The binder covers a mostly helical surface near the N terminus of an AhpD-like protein from Nectriaceae, where lysines and glutamates lie among nonpolar side chains.

Target: MSQDQEHSEAFKKGLAVRGEVLGEKYVTKALEKCQDEYWRPAQELITEYAWGTVWTRPGLDRKQRSLLNLAFLTALKSWTELGLHTKGALRNGLTQIEIREAILQSIIYCGAPAGMEAMRVTEKAIEEYKAEASEETSRTETS

Starting nanobody: DVQLQASGGGSVQAGGSLRLSCVASQNISSYVFQGWYRQVPGSQRERVALIVYDYTYYAGSVEGRFTISRDNAKNSIYLQMNNLKPEDSAVYYCRASNDDAYWGQGTQVTVSS

Backbone model:
């Protein structure tokens, strides 16, 4: 199967960038969904256009792009994606404090109920990220 | 489940070159991601170079100076490091990953001015 020959350079670059921001384990699962006829077009579209085309543009760095996404996802009440991108923000070098401040800003401009739920979602994602980082470090040191 | 053995580190003066090798115990190309990371004491490991299928990706600080390659017949990946600078000094680790990540042991690279 020549998967890499069927995909554009933007798609392949998108895989690399998506993995760097959201984690290689997450991207591996997204690629598994690309084997599914129903999921393939959506996963390919997101990987190529969001990750390979927009996220790779100059003008904003990855920390800045992560901050924007936290605000967008809070406003849209897209809680699953907010959790995922909170972990991505941490991987991009945003601090827990910087994430809190973005959500506080969103309370004012997106409304308190959405912002308070975003606080809960991001808190959980931060806790999960810390646990995952500890697990990865332990596996590396014991192998 | 793969075991990775990294080698090729050493000492070199600024401007010099080194080639790192990483031999896998089984087909390394069966993993979605293969690459090289580096770490200086007190810092987190940083990605230096990556292969995803046939696409290669580099950290900005090494682009144009480092080249990652893969030889599937030898179950190996390589990092050719040219025009080395003192800030490239680090322990270099190879990695392969799908759902889980597997690391080689580190190989020290020291670049003296």

All structures and binding effects are computed, not measured. Numbering is sequential along each chain, without an antibody scheme. Mutations are made in the baseline, the best binder so far.

## Design 1

Asparagine 98 to tyrosine changes a CDR3 residue with a backbone hydrogen bond to target Thr28. The model suggests that this leaves affinity far lower. No reliable pose emerges, perhaps because the ring lacks room.

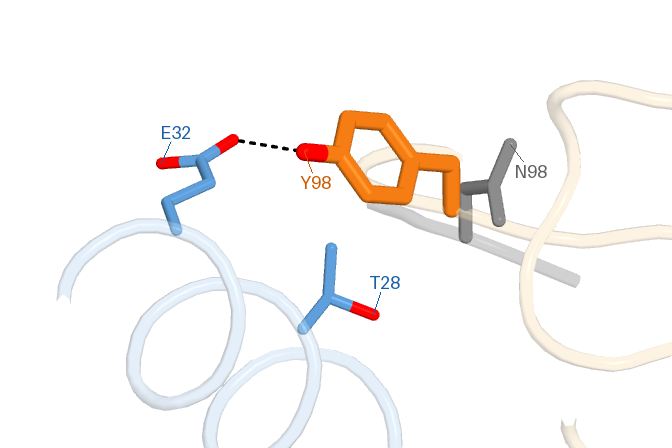
Asparagine 98 (gray) to tyrosine (orange), with target Thr28 and Glu32 (blue). In every panel, a dashed line is a polar contact in that particular model; only those that persist from model to model count as bonds in the text.

## Design 2

Valine 32 to leucine, tyrosine 53 to leucine and threonine 56 to lysine come together. In CDR1, Val32 touches target Leu31. In CDR2, Tyr53 meets target Asp4 and Leu15 and hydrogen-bonds to Gln3, while Thr56 has no lasting contact. Carrying these mutations, the binder forms a stronger predicted interaction and becomes the baseline.

Leu32 adds target Thr28, Leu53 trades target Gln3 for Lys12, and Lys56 stays uninvolved. Better nonpolar packing may help, but neighboring contacts also shift, and no single mutation can be credited.

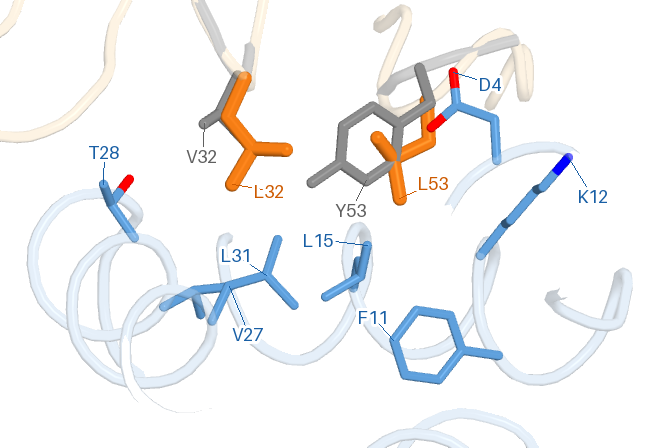
Tyrosine 53 and valine 32 to leucine, with target Lys12, Leu15, Thr28 and Leu31.

## Design 3

Phenylalanine 33 to leucine replaces a CDR1 ring lying against target Glu24 and Val27. Predicted affinity drops sharply. The binder cannot be placed reliably; leucine may cover this patch less well.

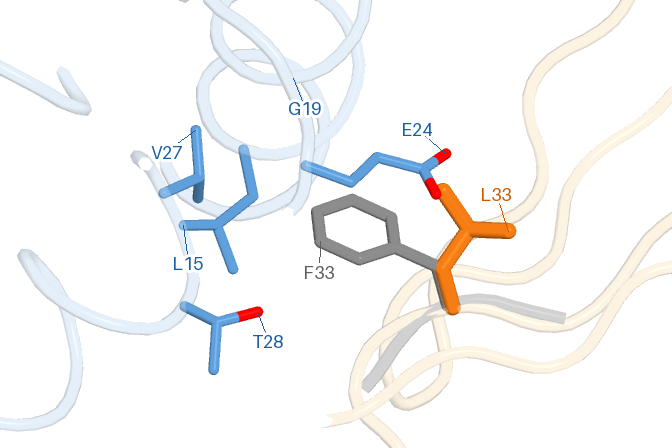
Phenylalanine 33 to leucine, overlaid on the earlier pose, with target Glu24 and Val27.

## Design 4

This design combines leucine 32 to lysine, aspartate 54 to leucine and tyrosine 57 to isoleucine. Leu32 touches target Thr28 and Leu31. In CDR2, Asp54 lies near target Asp4, and Tyr57 covers target Lys13, Ala16 and Val17 and hydrogen-bonds to Arg62. The prediction: a much worse binder. With no dependable pose, the three effects cannot be separated.

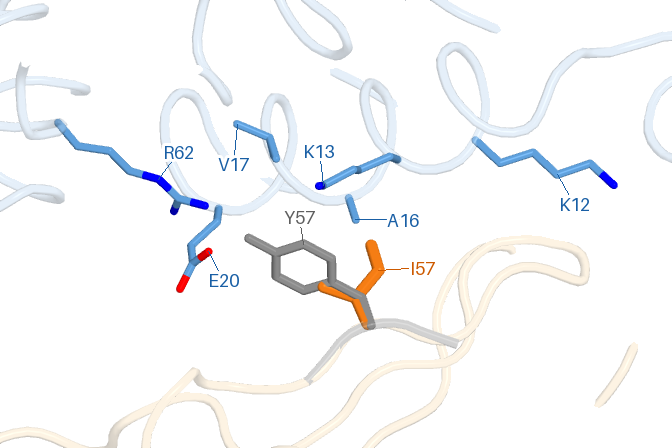
Tyrosine 57 to isoleucine, overlaid on the earlier pose, with target Ala16 and Arg62.

## Design 5

Aspartate 99 to glutamate lengthens a CDR3 side chain that grazes target Lys25, Thr28 and Lys29. In this variant, the modelled interaction is roughly preserved, and the baseline keeps aspartate. Glu99 approaches the like-charged target Glu32 and gains no salt bridge, suggesting that the extra reach offers little.

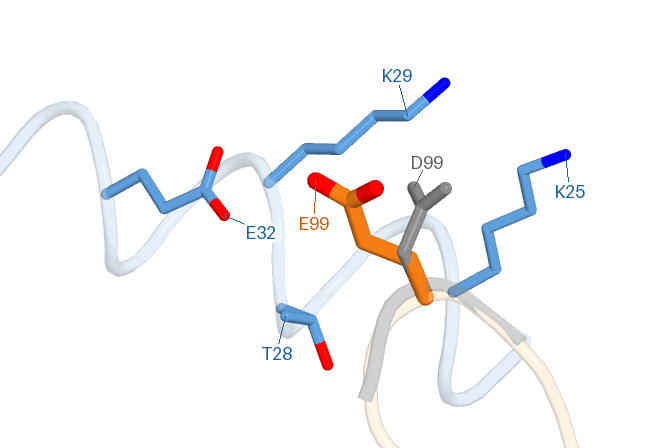
Aspartate 99 to glutamate, with target Lys29 and Glu32.

## Design 6

Phenylalanine 33 to methionine swaps the ring on target Glu24 and Val27 for a flexible chain. The model suggests that affinity ends up much lower. No pose is convincing, and hydrophobicity alone seems insufficient here.

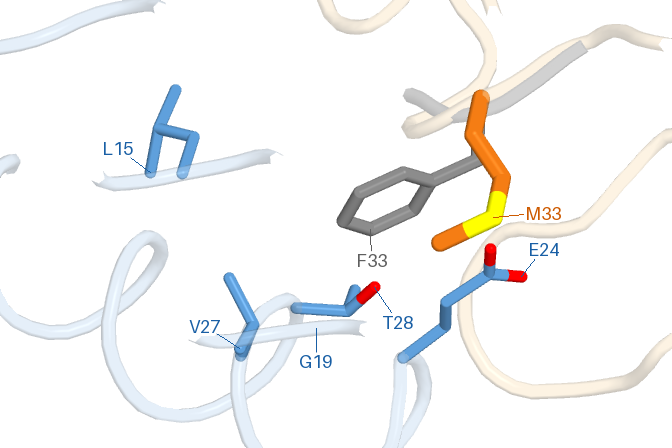
Phenylalanine 33 to methionine, overlaid on the earlier pose, with target Glu24 and Val27.

## Design 7

The mutations are valine 52 to histidine, aspartate 54 to phenylalanine and serine 97 to lysine. Val52 in CDR2 rests on target Leu15 and Ala16, Asp54 neighbors target Asp4, and Ser97 in CDR3 hydrogen-bonds to target Glu24. With all three, the binder forms a far weaker predicted interaction than the baseline. Its placement is uncertain, and any of the larger side chains could crowd the interface.

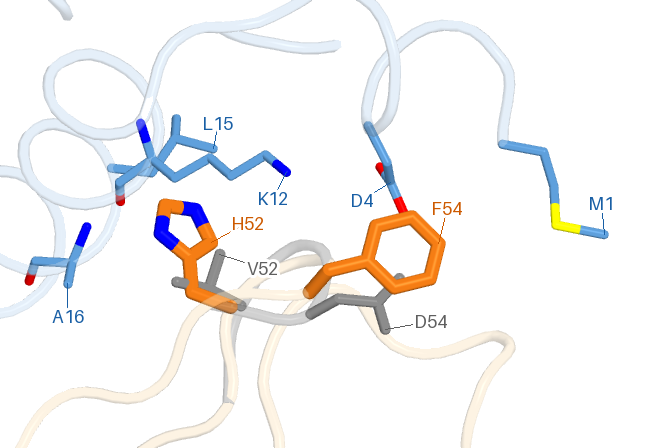
Aspartate 54 to phenylalanine and valine 52 to histidine, overlaid on the earlier pose, with target Asp4 and Leu15.

## Design 8

Tyrosine 55 to valine shortens a CDR2 residue touching target Glu9, Lys12 and Lys13. Computed affinity falls steeply. The pose is unresolved; valine probably cannot span the lysines' carbon chains as a ring does.

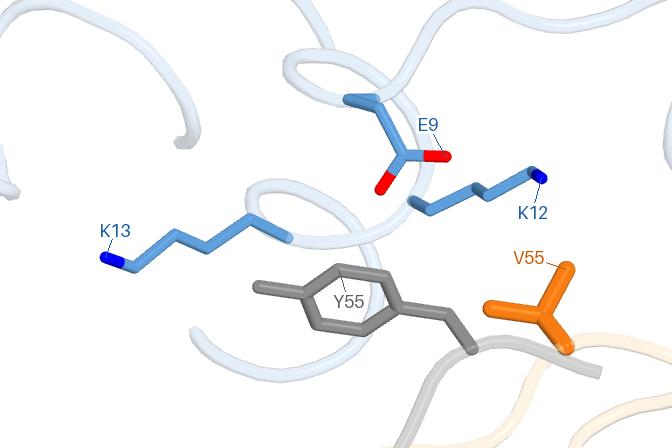
Tyrosine 55 to valine, with target Glu9, Lys12 and Lys13.

## Design 9

Asparagine 98 to glycine strips the side chain from a residue that meets target Thr28 through packing and a backbone hydrogen bond. The prediction: a better binder, which becomes the baseline.

Gly98 only brushes target Glu24, Lys25 and Thr28, while binder Leu32 gains target Val27. Given the tyrosine result, a small, flexible residue may let the loops settle against the helix.

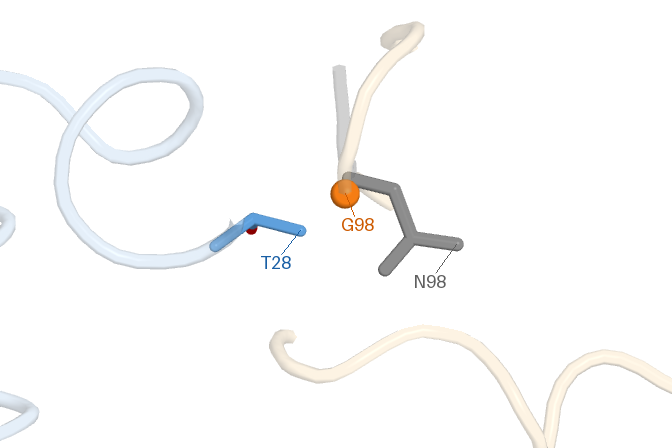
Asparagine 98 to glycine, with target Thr28.

## Design 10

Arginine 95 to tyrosine alters a CDR3 residue salt-bridged to target Glu24. In this variant, the predicted interaction is greatly weakened. Tyr95 touches and hydrogen-bonds to that glutamate, while binder Arg47 and Leu50 lose target Ala16. A neutral hydrogen bond apparently cannot replace the charge pair.

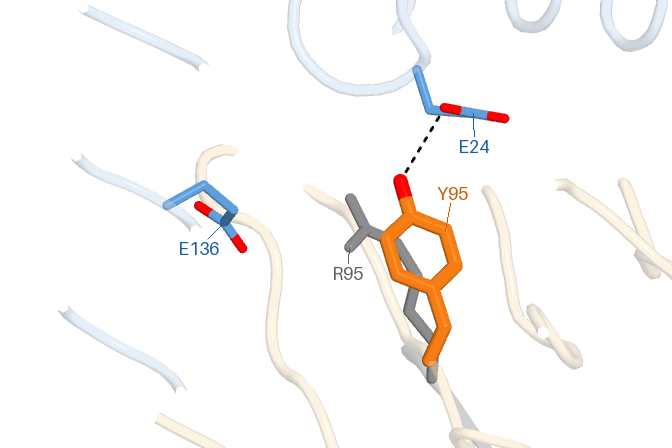
Arginine 95 to tyrosine, with target Glu24 and Glu136.

## Design 11

Tyrosine 55 to lysine replaces the ring now resting on target Lys12 and Lys13. The model puts affinity far below the baseline. It finds no trustworthy pose, and charge repulsion may compound the loss of the ring.

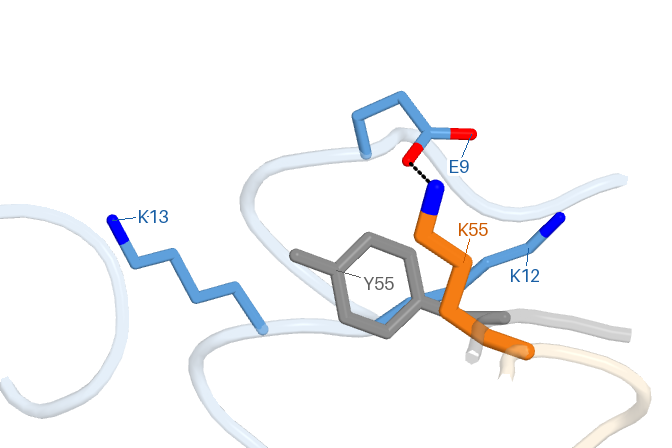
Tyrosine 55 to lysine, with target Lys12 and Lys13.

## Design 12

Phenylalanine 33 to histidine exchanges the ring on target Glu24 and Val27 for another aromatic. Carrying histidine, the binder has a much weaker computed interaction. Its contacts are uncertain, but the ring may be too small or too polar.

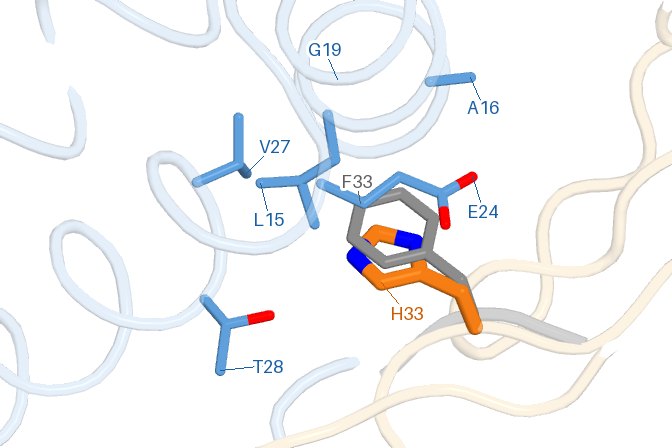
Phenylalanine 33 to histidine, overlaid on the earlier pose, with target Glu24 and Val27.

## Design 13

Phenylalanine 33 to leucine recurs on the Gly98 baseline, where the ring still meets target Glu24 and Val27. Predicted affinity again goes sharply down. No clear pose forms, so the CDR3 change does not appear to relieve the need for phenylalanine.

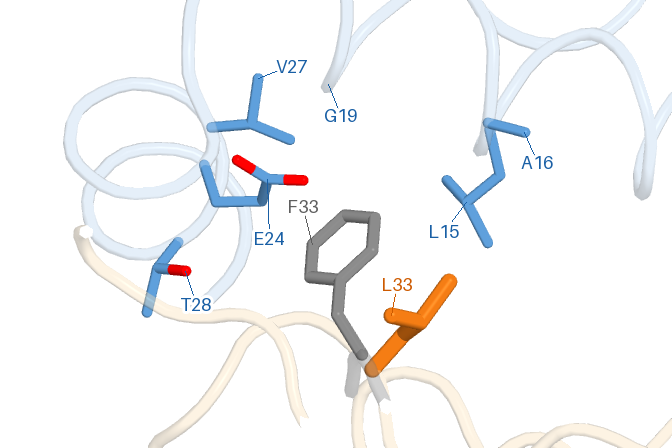
Phenylalanine 33 to leucine, with target Gly19, Glu24 and Val27.

## Design 14

Aspartate 54 to proline joins tyrosine 57 to histidine and serine 97 to aspartate. Asp54 touches target Asp4 and salt-bridges to Lys12, Tyr57 meets target Lys13, Ala16, Val17 and Arg62, and Ser97 bonds to target Glu24. The prediction: a far worse binder. No pose is secure; a lost salt bridge or an acid facing target Glu24 could contribute, though neither is isolated.

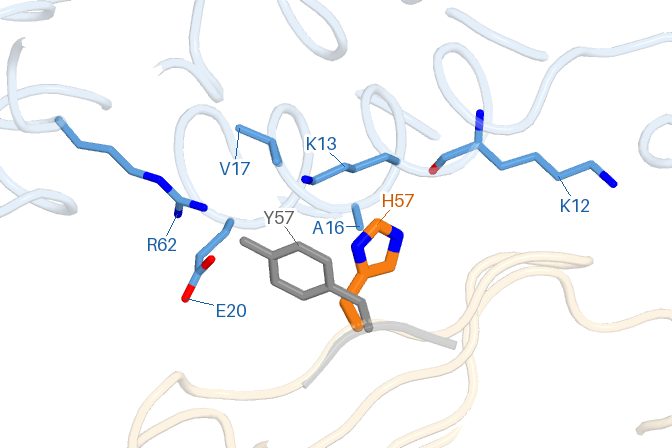
Tyrosine 57 to histidine, overlaid on the earlier pose, with target Ala16 and Arg62.

## Design 15

Leucine 32 to tyrosine enlarges the side chain on target Val27, Thr28 and Leu31. In this variant, the modelled interaction is weakened. Tyr32 loses target Val27, binder Leu53 loses target Asp4, and binder Tyr57 loses target Val17. The bulk may nudge the binder out of position.

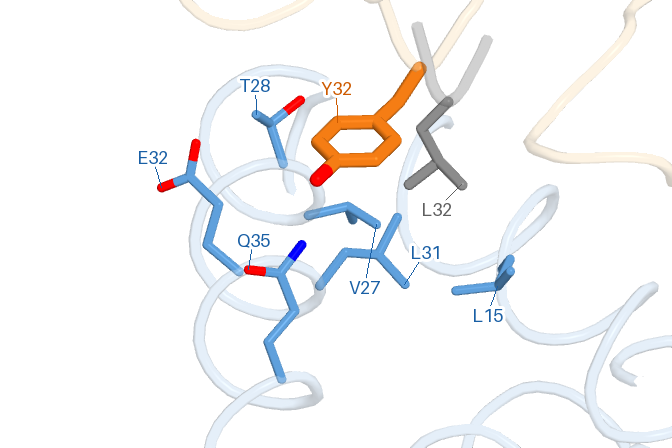
Leucine 32 to tyrosine, with target Val27, Thr28 and Leu31.

## Design 16

Tyrosine 55 to isoleucine substitutes a branched chain for the ring on target Lys12 and Lys13. The model suggests that this leaves affinity far lower. Placement is unreliable, as with valine and lysine, pointing to a need for tyrosine's broad face.

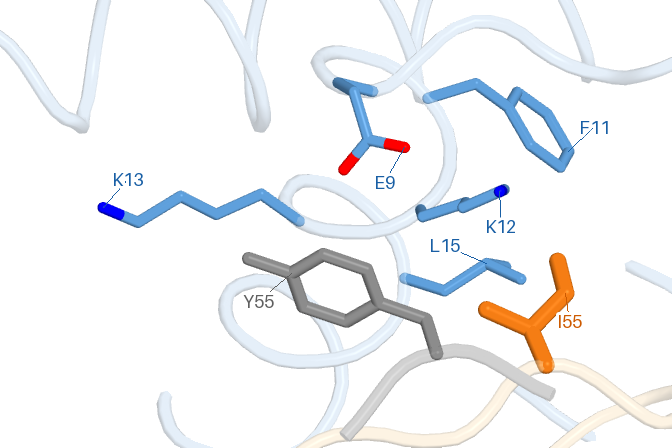
Tyrosine 55 to isoleucine, with target Lys12 and Lys13.

## Design 17

Tyrosine 57 to aspartate changes the residue that covers target Lys13, Ala16 and Val17 and bonds to Arg62. Carrying aspartate, the binder forms a stronger predicted interaction and becomes the baseline.

Asp57 gives up those contacts and lies near the like-charged target Glu20. Binder Tyr55 gains target Ala16, while binder Tyr37 and Arg47 lose hydrogen bonds. These contacts do not explain the improvement.

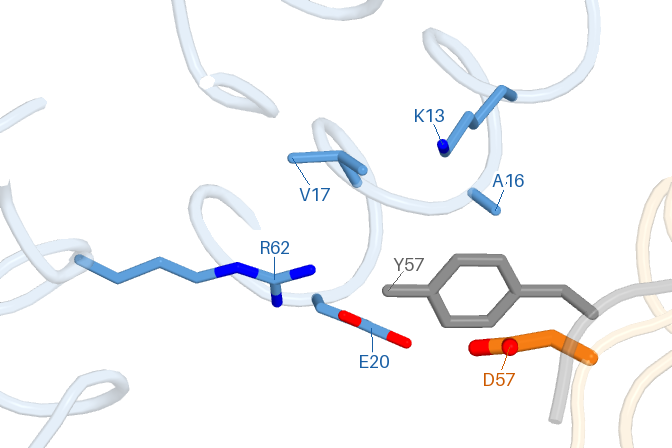
Tyrosine 57 to aspartate, with target Lys13, Glu20 and Arg62.

## What the predictions favor

Design 17 is the overall best, with a confidently modelled interface and far better predicted binding than the start. It carries Leu32, Leu53, Lys56, Asp57 and Gly98.

Final sequence: DVQLQASGGGSVQAGGSLRLSCVASQNISSYLFQGWYRQVPGSQRERVALIVLDYKDYAGSVEGRFTISRDNAKNSIYLQMNNLKPEDSAVYYCRASGDDAYWGQGTQVTVSS

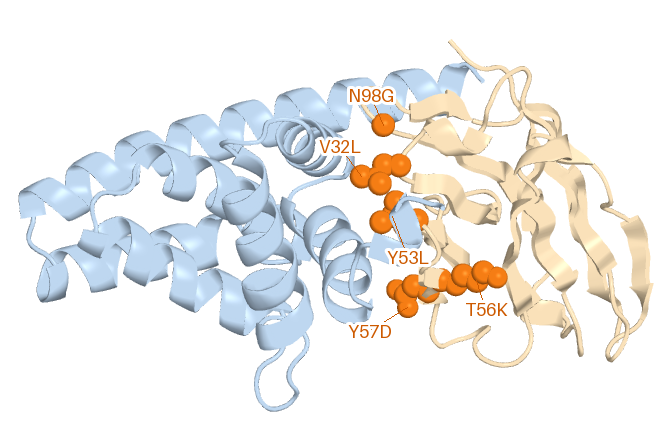
The final complex, with the target pale blue, the binder pale orange and mutated side chains as orange spheres.

The predictions favor aromatic anchors on the binder: Phe33 against target Glu24 and Val27, and Tyr55 across target Lys12, Lys13 and Ala16. Target Glu24 is best paired with a positive charge, supplied by binder Arg95. Medium aliphatic side chains appear to suit the nonpolar patches, with binder Leu32 on target Val27 and Leu31, and binder Val52 and Leu53 on target Leu15.

Glycine is preferred at binder position 98 and, for unclear reasons, aspartate at 57. Binder Asp54 and Ser97 make polar links to target Lys12 and Glu24 respectively; like binder Val52, they change only in combinations, so their individual value is uncertain. The predictions argue against replacing either aromatic anchor, removing the charge at position 95, or putting a bulky ring at 32 or 98.